Substitutions in an antibody Fv against a Eubacteriaceae N-acetyltransferase

The site on this Eubacteriaceae N-acetyltransferase poses a mixed chemical problem. Small residues along a strand and loop offer little side chain to grip, while leucines lie near long, flexible arginines and lysines. A binder has to cover nonpolar surface without leaving buried backbone groups or charges short of partners.

The target sequence is: MADIQFRPEEMRAVALDGEKVIGECKVSASGRLWLLTHTEVDPAYSGQGIAGKLVDCVVEAARARGLKIHPLCDYAQKRFAVTKAYADVAK

The starting antibody Fv is: VH: EVQLVQSGAEVKKPGSSVKVSCKASGYDFNLHATNWVRQAPGQGLEWMGEILPILDTTFYAQKFQGRVTITADKSTSTAYMELSSLRSEDTAVYYCARGVYEEAVPDNRDYWGQGTTVTVSS VL: DIQMTQSPSSLSASVGDRVTITCRISENAGKFVAWYQQKPGKAPKLLIYAATNLADGVPSRFSGSGSGTDFTLTISSLQPEDFATYYCQHFGEYTSTFGQGTKLEIK

The two are predicted to dock like this:
């Protein structure tokens, strides 16, 4: 079971298997907007919903900070297009 | 090392336009907003507008709406600010800047260009 | 347009003094306020971001407080190099506004 954390000092959410980073979701801050630039999961862990959990984690971090997100990477664009729960942070 | 380098000083006549450039290096210019701020002699700072190059999104202070145009060339990492219908009160130092808006790490420093003096006189 | 009002417009103080500068904003700014120091002939330098966070390389005698509409910059023990003009800036959703500035002079 992967542990999902937001690391503000690295501007990314990470997925951990023990101490091993097996996935990430990166943002870049631009004004009061986060640009979601990259989502990646180790292929050995694919098909387990980890990429979605990483985006969820970034969304919750932006909410807590009163920020909006613009998805740039392919996965995040698709996830934002179908996830009504992200409407409050989508920009 | 992050740097913002602006074009040189300009002397302009009333009614003309000026276009100031700001070349960025040392970071991903396209993913960061670039701001334009001016300061008339002996006066405070005035925010003019900003651009986020990857989205080609601009915002302008109401005072300058209709006279200022901010653009960016993503391939050369250069922002531009053009101010039209110049008046003597537009005499100022014009800065470009990359700021810090929220708790974004790891780099919590602002970066400013050296300033471009624009003098509007007849 | 959003209004930002700094108080005082100027002040005189001695080395070692505690100095407080305030900034009031016409709408709720959350924590989206920064403080800058500017010396004559130079670009501004960030001191405080997100209302309370010390920028990299800024001495710990500088601190920021506040949220919402009222914000404060404090210098706990004034040093000779701190005589400058100070600005607050609000980062709105679309636009930004500076306060009018506070000139800090040596007594």
């Amino acid at each position: 079971m992967a542990d999902i954390q937001f690391r503000p000092e690295e501007m990314r959410a990470v997925a951990l298997d023990g101490e091993k980073v097996i996935g990430e979701c990166k943002v870049s801050a631009s004004g009061r907007l986060w640009l979601l630039t990259h989502t990646e999961v180790d292929p050995a862990y694919s098909g387990q919903g980890i990429a979605g959990k990483l985006v969820d984690c970034v969304v919750e971090a932006a909410r807590a900070r009163g920020l909006k997100i613009h998805p740039l990477c392919d996965y995040a664009q698709k996830r934002f297009a179908v996830t009504k729960a992200y409407a409050d942070v989508a920009k | 090392e992050v740097q913002l380098v602006q074009s040189g000083a300009e002397v302009k006549k009333p009614g003309s336009s000026v276009k100031v450039s700001c070349k960025a290096s040392g970071y991903d210019f396209n993913l960061h907003a670039t701001n334009w701020v001016r300061q008339a002699p002996g006066q405070g700072l005035e925010w003019m507008g900003e651009i986020l190059p990857i989205l080609d999104t601009t915002f302008y202070a109401q005072k300058f709406q209709g006279r200022v145009t901010i653009t960016a060339d993503k391939s050369t990492s250069t922002a531009y600010m053009e101010l039209s219908s110049l008046r003597s009160e537009d005499t100022a130092v014009y800065y470009c800047a990359r700021g810090v808006y929220e708790e974004a790490v790891p780099d919590n420093r602002d970066y400013w260009g050296q300033g471009t003096t624009v003098t509007v006189s007849s | 347009d959003i209004q930002m009002t700094q108080s005082p417009s100027s002040l005189s103080a001695s080395v070692g003094d505690r100095v407080t500068i305030t900034c009031r904003i016409s709408e709720n700014a959350g924590k989206f306020v920064a403080w800058y120091q500017q010396k004559p002939g130079k670009a501004p330098k960030l001191l405080i971001y997100a209302a309370t966070n010390l920028a990299d390389g800024v001495p710990s005698r500088f601190s920021g407080s506040g949220s919402g509409t009222d914000f404060t910059l404090t210098i706990s023990s004034l040093q000779p190099e701190d005589f400058a003009t100070y600005y607050c800036q609000h980062f709105g959703e679309y636009t930004s506004t500076f306060g009018q500035g506070t000139k800090l002079e040596i007594k």

Residues are numbered sequentially along each chain, not by an antibody convention. All structures are computed, and each outcome comes from a score of the predicted interface that no experiment has checked. Every variant is built on and compared with the baseline, meaning the best design so far.

The first variant is heavy-chain H32K + D107E. H32, in CDR-H1, only grazes target S28, A29 and S30, and D107, in CDR-H3, has no stable contact. The pair is predicted to be helpful and becomes the baseline. K32 donates a hydrogen bond to the backbone of target A29, while E107 remains unengaged. Lysine's reach plausibly suits a stretch where the backbone is the main polar partner, though the two substitutions are not tested apart.

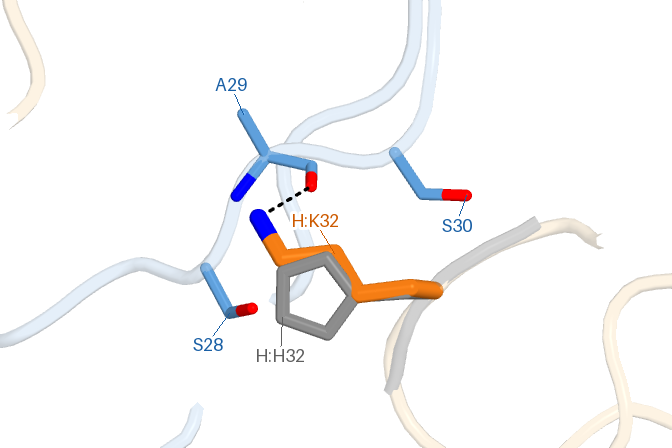
Heavy-chain H32K, with the old side chain in gray, the new one in orange and target S28, A29 and S30 in blue. The close-ups each come from a single predicted structure, whose polar contacts are dashed; the discussion ignores those that don't recur across predictions.

Light-chain G92D + Y94H alters two CDR-L3 residues that brush target R32 and K91, respectively. It scores below the baseline and is dropped. Both contacts stay marginal. The aspartate forms no salt bridge with the arginine, so it may cost glycine's backbone freedom for no return.

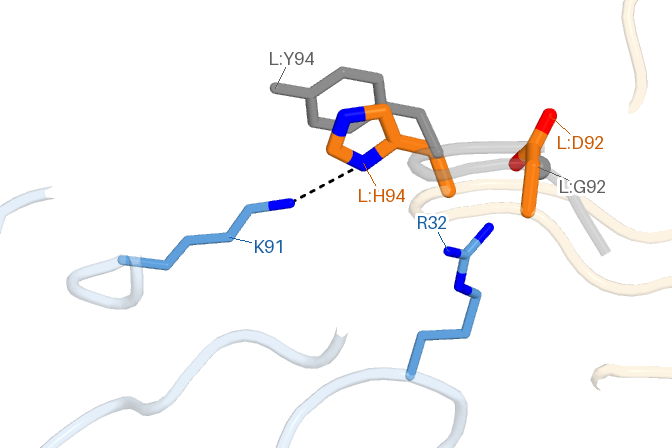
Light-chain G92D + Y94H beside target R32 and K91.

Next comes heavy-chain A104L + light-chain F32E. The alanine rests on target P8, and the phenylalanine, in CDR-L1, lies against target R32 and L67. By the score, this variant is inferior. L104 contacts target M11 instead, and E32 forms a salt bridge with target R32 but gives up L67. A charge pair may be a poor exchange for a ring that covers both arginine and leucine.

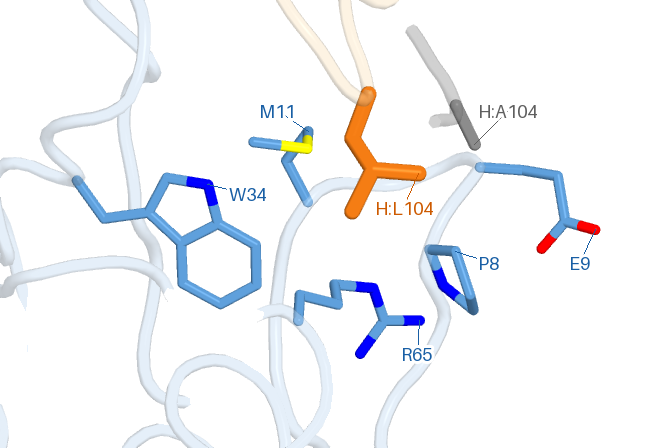
Heavy-chain A104L with target P8, E9, M11, W34 and R65.

In heavy-chain V105P + light-chain Y94D + T95S, only the tyrosine starts with any regular contact, a slight one with target K91. The variant scores above the baseline, and all three substitutions are kept. P105 settles against target E9 and M11, D94 forms a salt bridge with target K91, and S95 stays unengaged. Proline may steady CDR-H3, and aspartate offers the lysine a negative charge that neither tyrosine nor histidine supplies. Either could contribute.

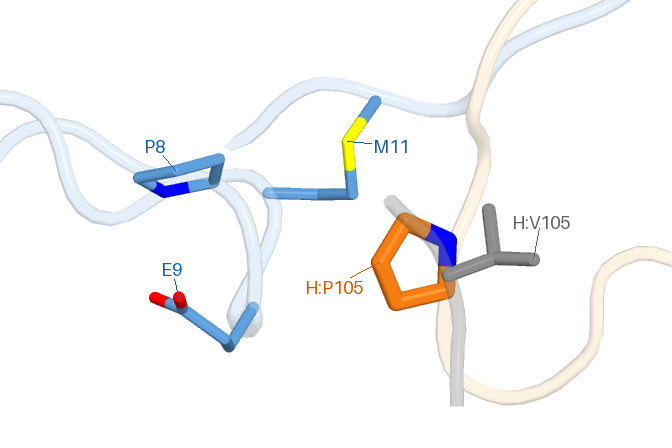
Heavy-chain V105P near target P8, E9 and M11.

Heavy-chain L31Q + light-chain G92I replaces a leucine seated on target S28, L35 and T37 and the glycine at the edge of target R32. The combination is predicted to be very harmful. The complex cannot be placed reliably, so there are no new contacts to read. A polar amide on a partly nonpolar patch and a branched residue in place of glycine are both possible causes.

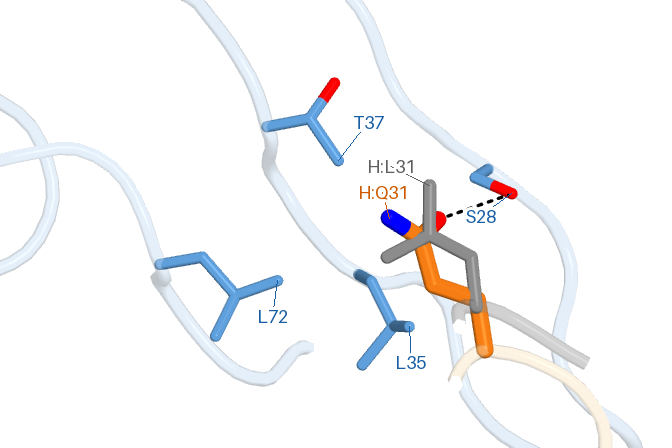
Heavy-chain L31Q with target S28, L35, T37 and L72.

Those positions change again in heavy-chain L31Y + light-chain K31Y + G92E, along with a lysine that skims target R65. This scores far below the baseline. Heavy-chain Y31 contacts target L35, T37 and L72, light-chain Y31 lies on target R65, and E92 hardly reaches target R32. These contacts do not explain so large a loss.

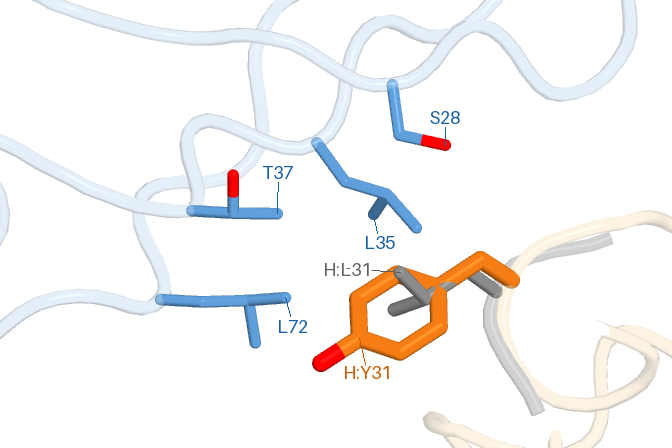
Heavy-chain L31Y with target S28, L35, T37 and L72.

Heavy-chain L52W + light-chain F91D changes a CDR-H2 leucine that sits against target S30 and L35, and a phenylalanine with a backbone hydrogen bond to target R32. The result is far inferior by the score, and no dependable arrangement of the complex emerges. Tryptophan may be too large for the space, or the phenylalanine ring may be needed to position CDR-L3.

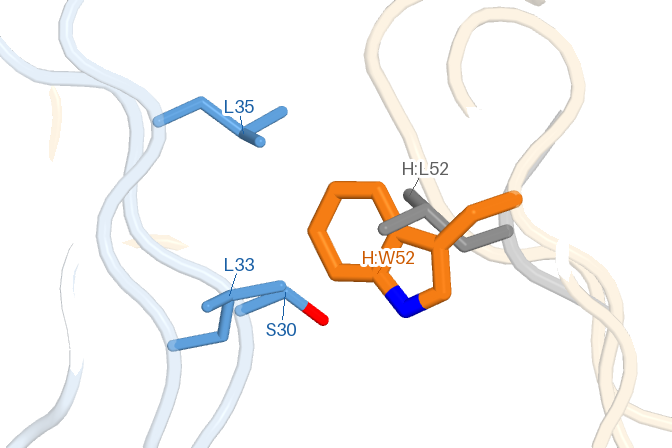
Heavy-chain L52W beside target S30, L33 and L35.

In heavy-chain A33T + light-chain E93D, the alanine starts with a backbone hydrogen bond to target S30, and the glutamate with a salt bridge to target K91. The pair is predicted to be harmless but brings no gain, so the baseline stands. T33 only brushes target S30 and G31, while D93 pairs with target R32. The shorter acid appears to trade one basic partner for another.

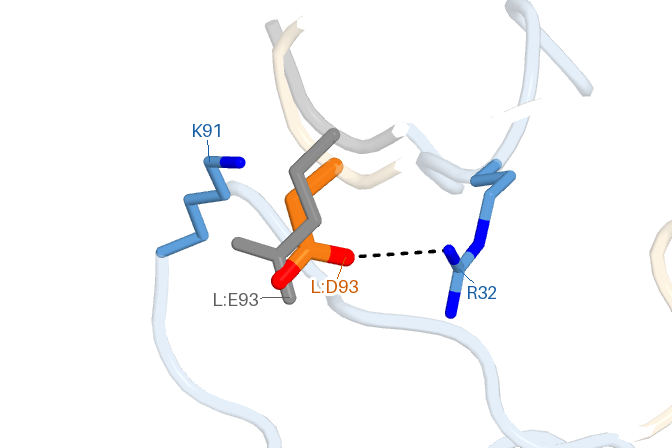
Light-chain E93D with target R32 and K91.

Heavy-chain R109K + light-chain K31R preserves both charges. R109 has no lasting target contact, and K31 just reaches target R65. The variant scores about level with the baseline and is not adopted. K109 stays unengaged, while R31 lies along target R65 and hydrogen-bonds to its backbone. A bond between flexible polar groups may gain little over their bonds to water.

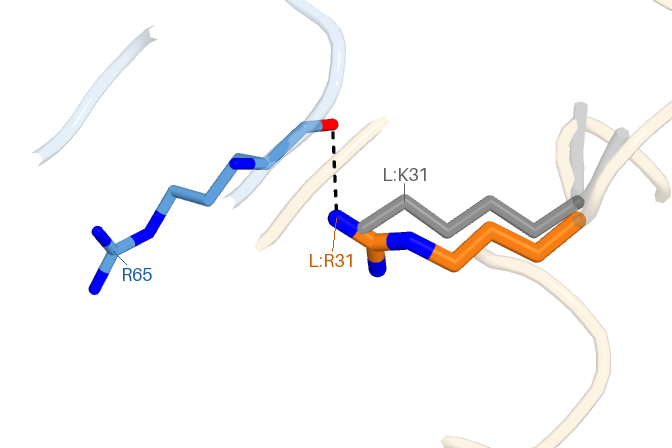
Light-chain K31R next to target R65.

Heavy-chain L55V + light-chain F32L shrinks two nonpolar residues, the first resting on target H70 and the second on target R32 and L67. It falls far below the baseline in score. V55 touches target L33 and H70, but L32 merely skims target R65 and G66. Elsewhere, heavy-chain L52 moves from target L35 to L33, and the backbone hydrogen bond to target S30 passes from heavy-chain A33 to L31. Target R32 gains a salt bridge with heavy-chain E50 but loses its bond to light-chain F91. Together with F32E, this suggests that the ring helps seat the target loop, although neither substitution is made alone.

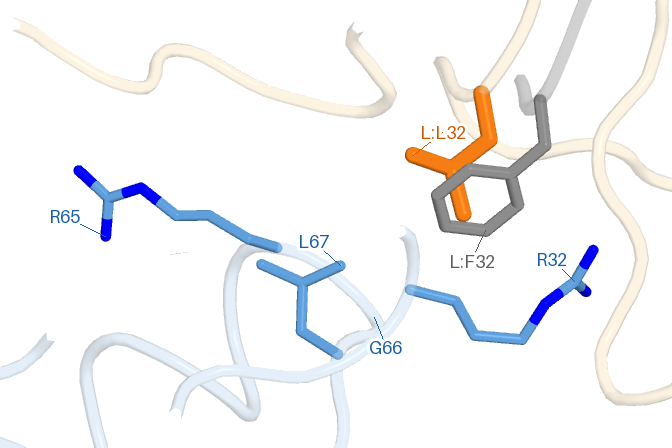
Light-chain F32L with target R32, R65, G66 and L67.

Heavy-chain K32L + Y101F removes polar groups from the lysine bonded to target A29 and the tyrosine lying over target G31. The prediction is that this is very harmful. L32 keeps only glancing contacts, while F101 covers target G31 and R32. Heavy-chain E102 also loses its packing against target L67, and light-chain F91 its bond to target R32. Leucine's side chain cannot donate the lysine's hydrogen bond, a likely cost, though the tyrosine hydroxyl may matter too.

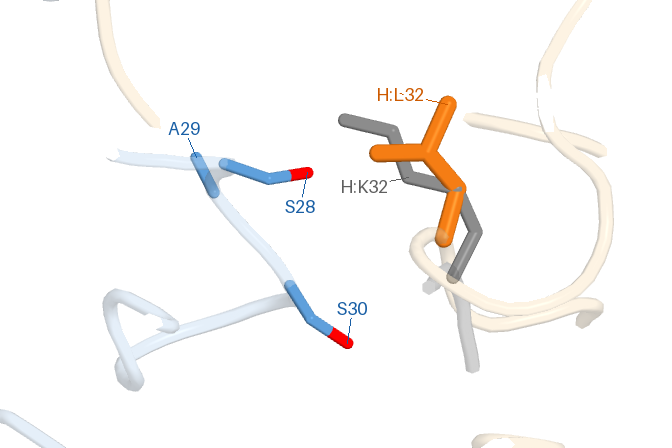
Heavy-chain K32L beside target S28, A29 and S30.

Heavy-chain L31I + L52M changes the leucine on target S28, L35 and T37 and the one on target S30 and L35. It scores below the baseline and is dropped. I31 retains only target L35, and M52 only target S30, which suggests that shape matters here as well as nonpolar character.

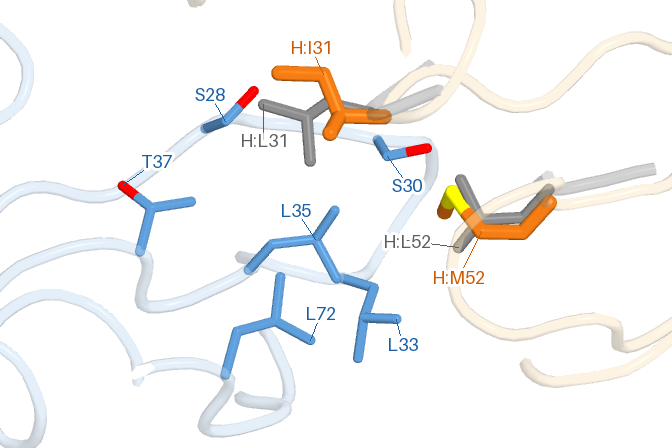
Heavy-chain L31I + L52M with target S28, S30, L33, L35, T37 and L72.

Within CDR-H3, heavy-chain G99F + E102T replaces a glycine with no consistent contact and a glutamate that leans on target L67. The variant is superior by the score and becomes the baseline. F99 makes no consistent contact either, and T102 only grazes target G31 and L67. Heavy-chain L31 gains a backbone hydrogen bond to target S30, while heavy-chain L52 comes off target L35. The new side chains' contacts do not explain the gain, which may come indirectly from loop shape.

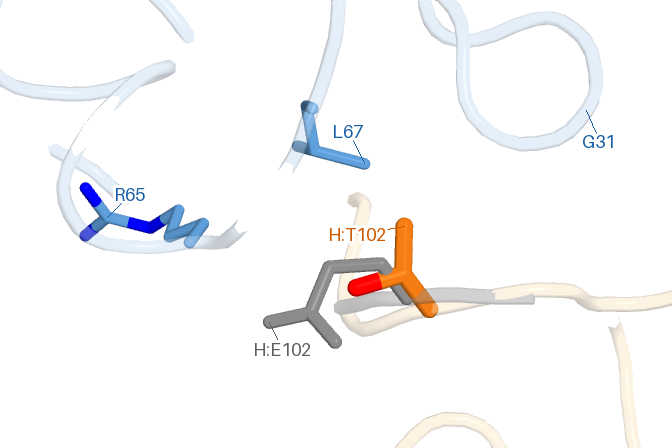
Heavy-chain E102T with target G31, R65 and L67.

Heavy-chain Y101M + light-chain E93I changes the tyrosine on target G31 and a glutamate now only loosely near target R32, K68 and K91. This is predicted to be harmful and is not carried forward. M101 still covers target G31 and I93 rests on target R32, but heavy-chain L31 loses its bond to target S30. A flat ring may fit over glycine better than a flexible chain does, and an acid may better suit the basic surroundings.

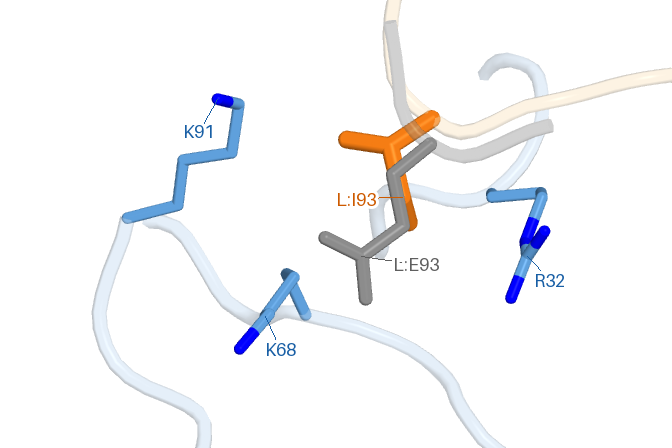
Light-chain E93I among target R32, K68 and K91.

Heavy-chain K32F + I54L + A104I replaces the lysine bonded to target A29, an isoleucine on target L72 and an alanine that now brushes target M11 and A29. It scores far below the baseline. L54 contacts target L35 and L72, I104 reaches target P8, M11, W34 and R65, and heavy-chain T102 settles on target L67, yet heavy-chain F32 only skims target A29 and S30. As with K32L, the lost hydrogen bond is a plausible cause, and wider packing does not rescue the variant.

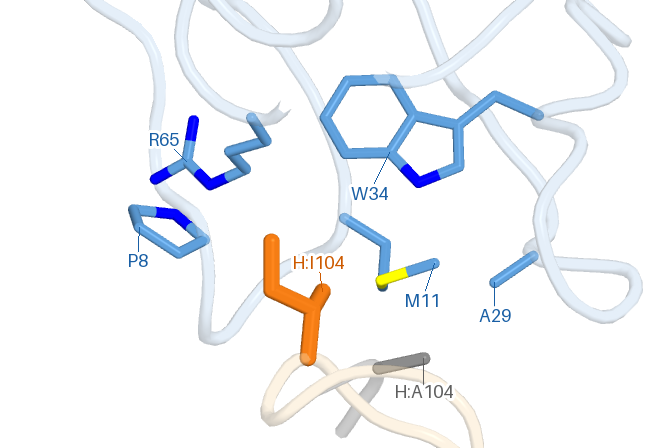
Heavy-chain A104I with target P8, M11, A29, W34 and R65.

Heavy-chain P105V + light-chain E93D restores valine where proline rests on target E9, and shortens the acid near target R32, K68 and K91. The pair is inferior by the score. V105 makes only slight contacts, and D93 again pairs with target R32. Heavy-chain P106 takes up target E9 and heavy-chain L52 regains target L35, but heavy-chain L31 loses its bond to target S30. Since E93D appears in an earlier harmless pair, losing the proline is the likelier cause.

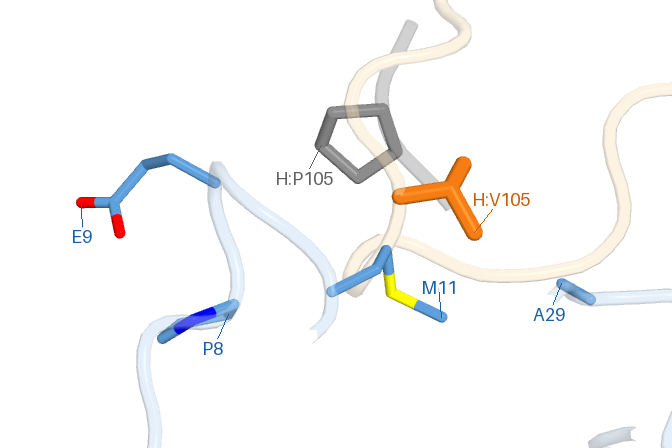
Heavy-chain P105V near target P8, E9, M11 and A29.

In heavy-chain I54F + F59L, the isoleucine touches target L72 and the phenylalanine has no stable contact. These substitutions are predicted to be very harmful. F54 keeps target L72 and L59 stays unengaged, but light-chain D94 loses its salt bridge to target K91. F59 may support the neighboring light-chain loop, or the larger residue at 54 may shift the fit.

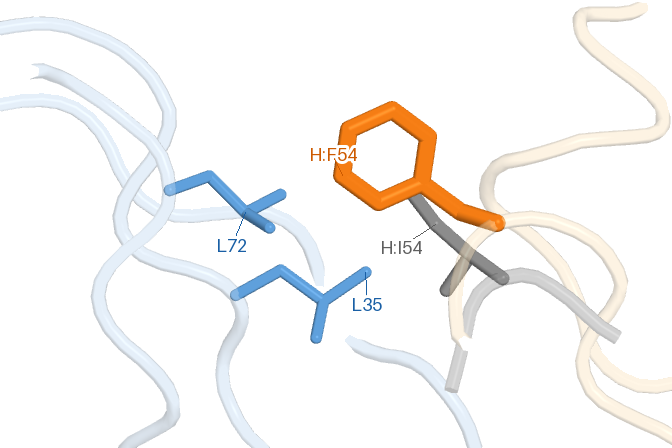
Heavy-chain I54F beside target L35 and L72.

Heavy-chain L55F + F59L + light-chain F91I changes the leucine on target H70, the unengaged F59, and a phenylalanine that both lies against target R32 and makes a backbone hydrogen bond to it. The variant scores far below the baseline. Its placement is too uncertain to give contacts. Each position also changes in an earlier large loss, so none can be singled out.

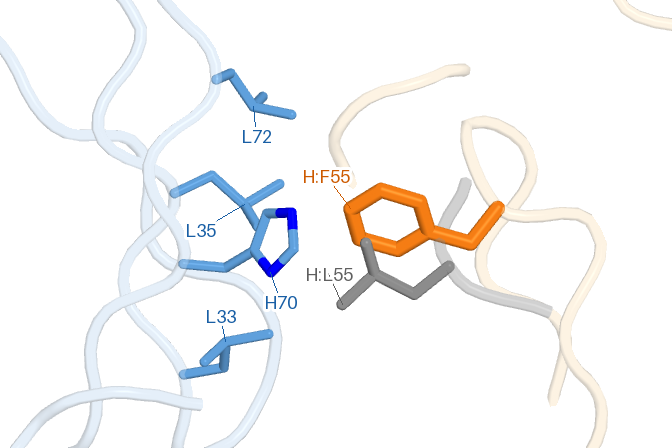
Heavy-chain L55F with target L33, L35, H70 and L72.

The best design carries heavy-chain H32K + G99F + E102T + V105P + D107E and light-chain Y94D + T95S. It scores far above the start, and its interface is predicted with moderate confidence.

Its sequence is: VH: EVQLVQSGAEVKKPGSSVKVSCKASGYDFNLKATNWVRQAPGQGLEWMGEILPILDTTFYAQKFQGRVTITADKSTSTAYMELSSLRSEDTAVYYCARFVYTEAPPENRDYWGQGTTVTVSS VL: DIQMTQSPSSLSASVGDRVTITCRISENAGKFVAWYQQKPGKAPKLLIYAATNLADGVPSRFSGSGSGTDFTLTISSLQPEDFATYYCQHFGEDSSTFGQGTKLEIK

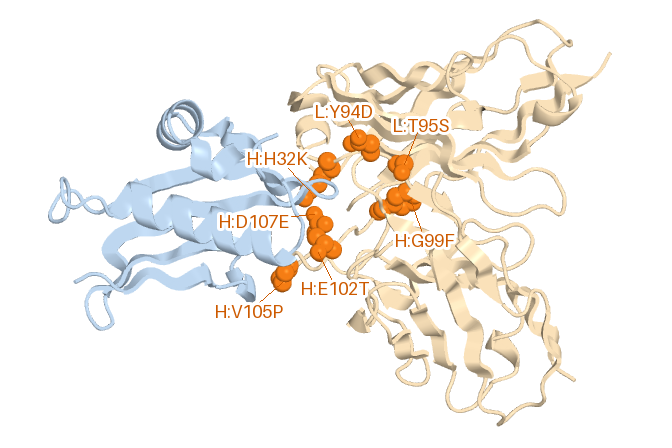
The whole final complex, with the target in pale blue, the binder in pale orange and the side chains that differ from the start as orange spheres.

The predictions favor a binder that holds the target stretch from A29 to R32 with a hydrogen bond from the heavy-chain K32 side chain and backbone bonds involving heavy-chain L31 and light-chain F91. Around these they favor aromatic rings, with heavy-chain Y101 over target G31 and light-chain F32 and F91 against target R32. Medium aliphatic residues suit the adjoining strands: heavy-chain L31, L52, I54 and L55 meet target L35, S30, L72 and H70, respectively. Proline at heavy-chain 105, against target E9, and aspartate at light-chain 94, opposite target K91, complete the interface.

Because the substitutions come in groups, each preference is an inference. On that footing, the predictions argue against a nonpolar residue at heavy-chain 32, against resizing or reshaping the four aliphatic residues, and against removing the rings at light-chain 32 and 91 or heavy-chain 59. They favor preserving these features over adding bulk or salt bridges at their expense.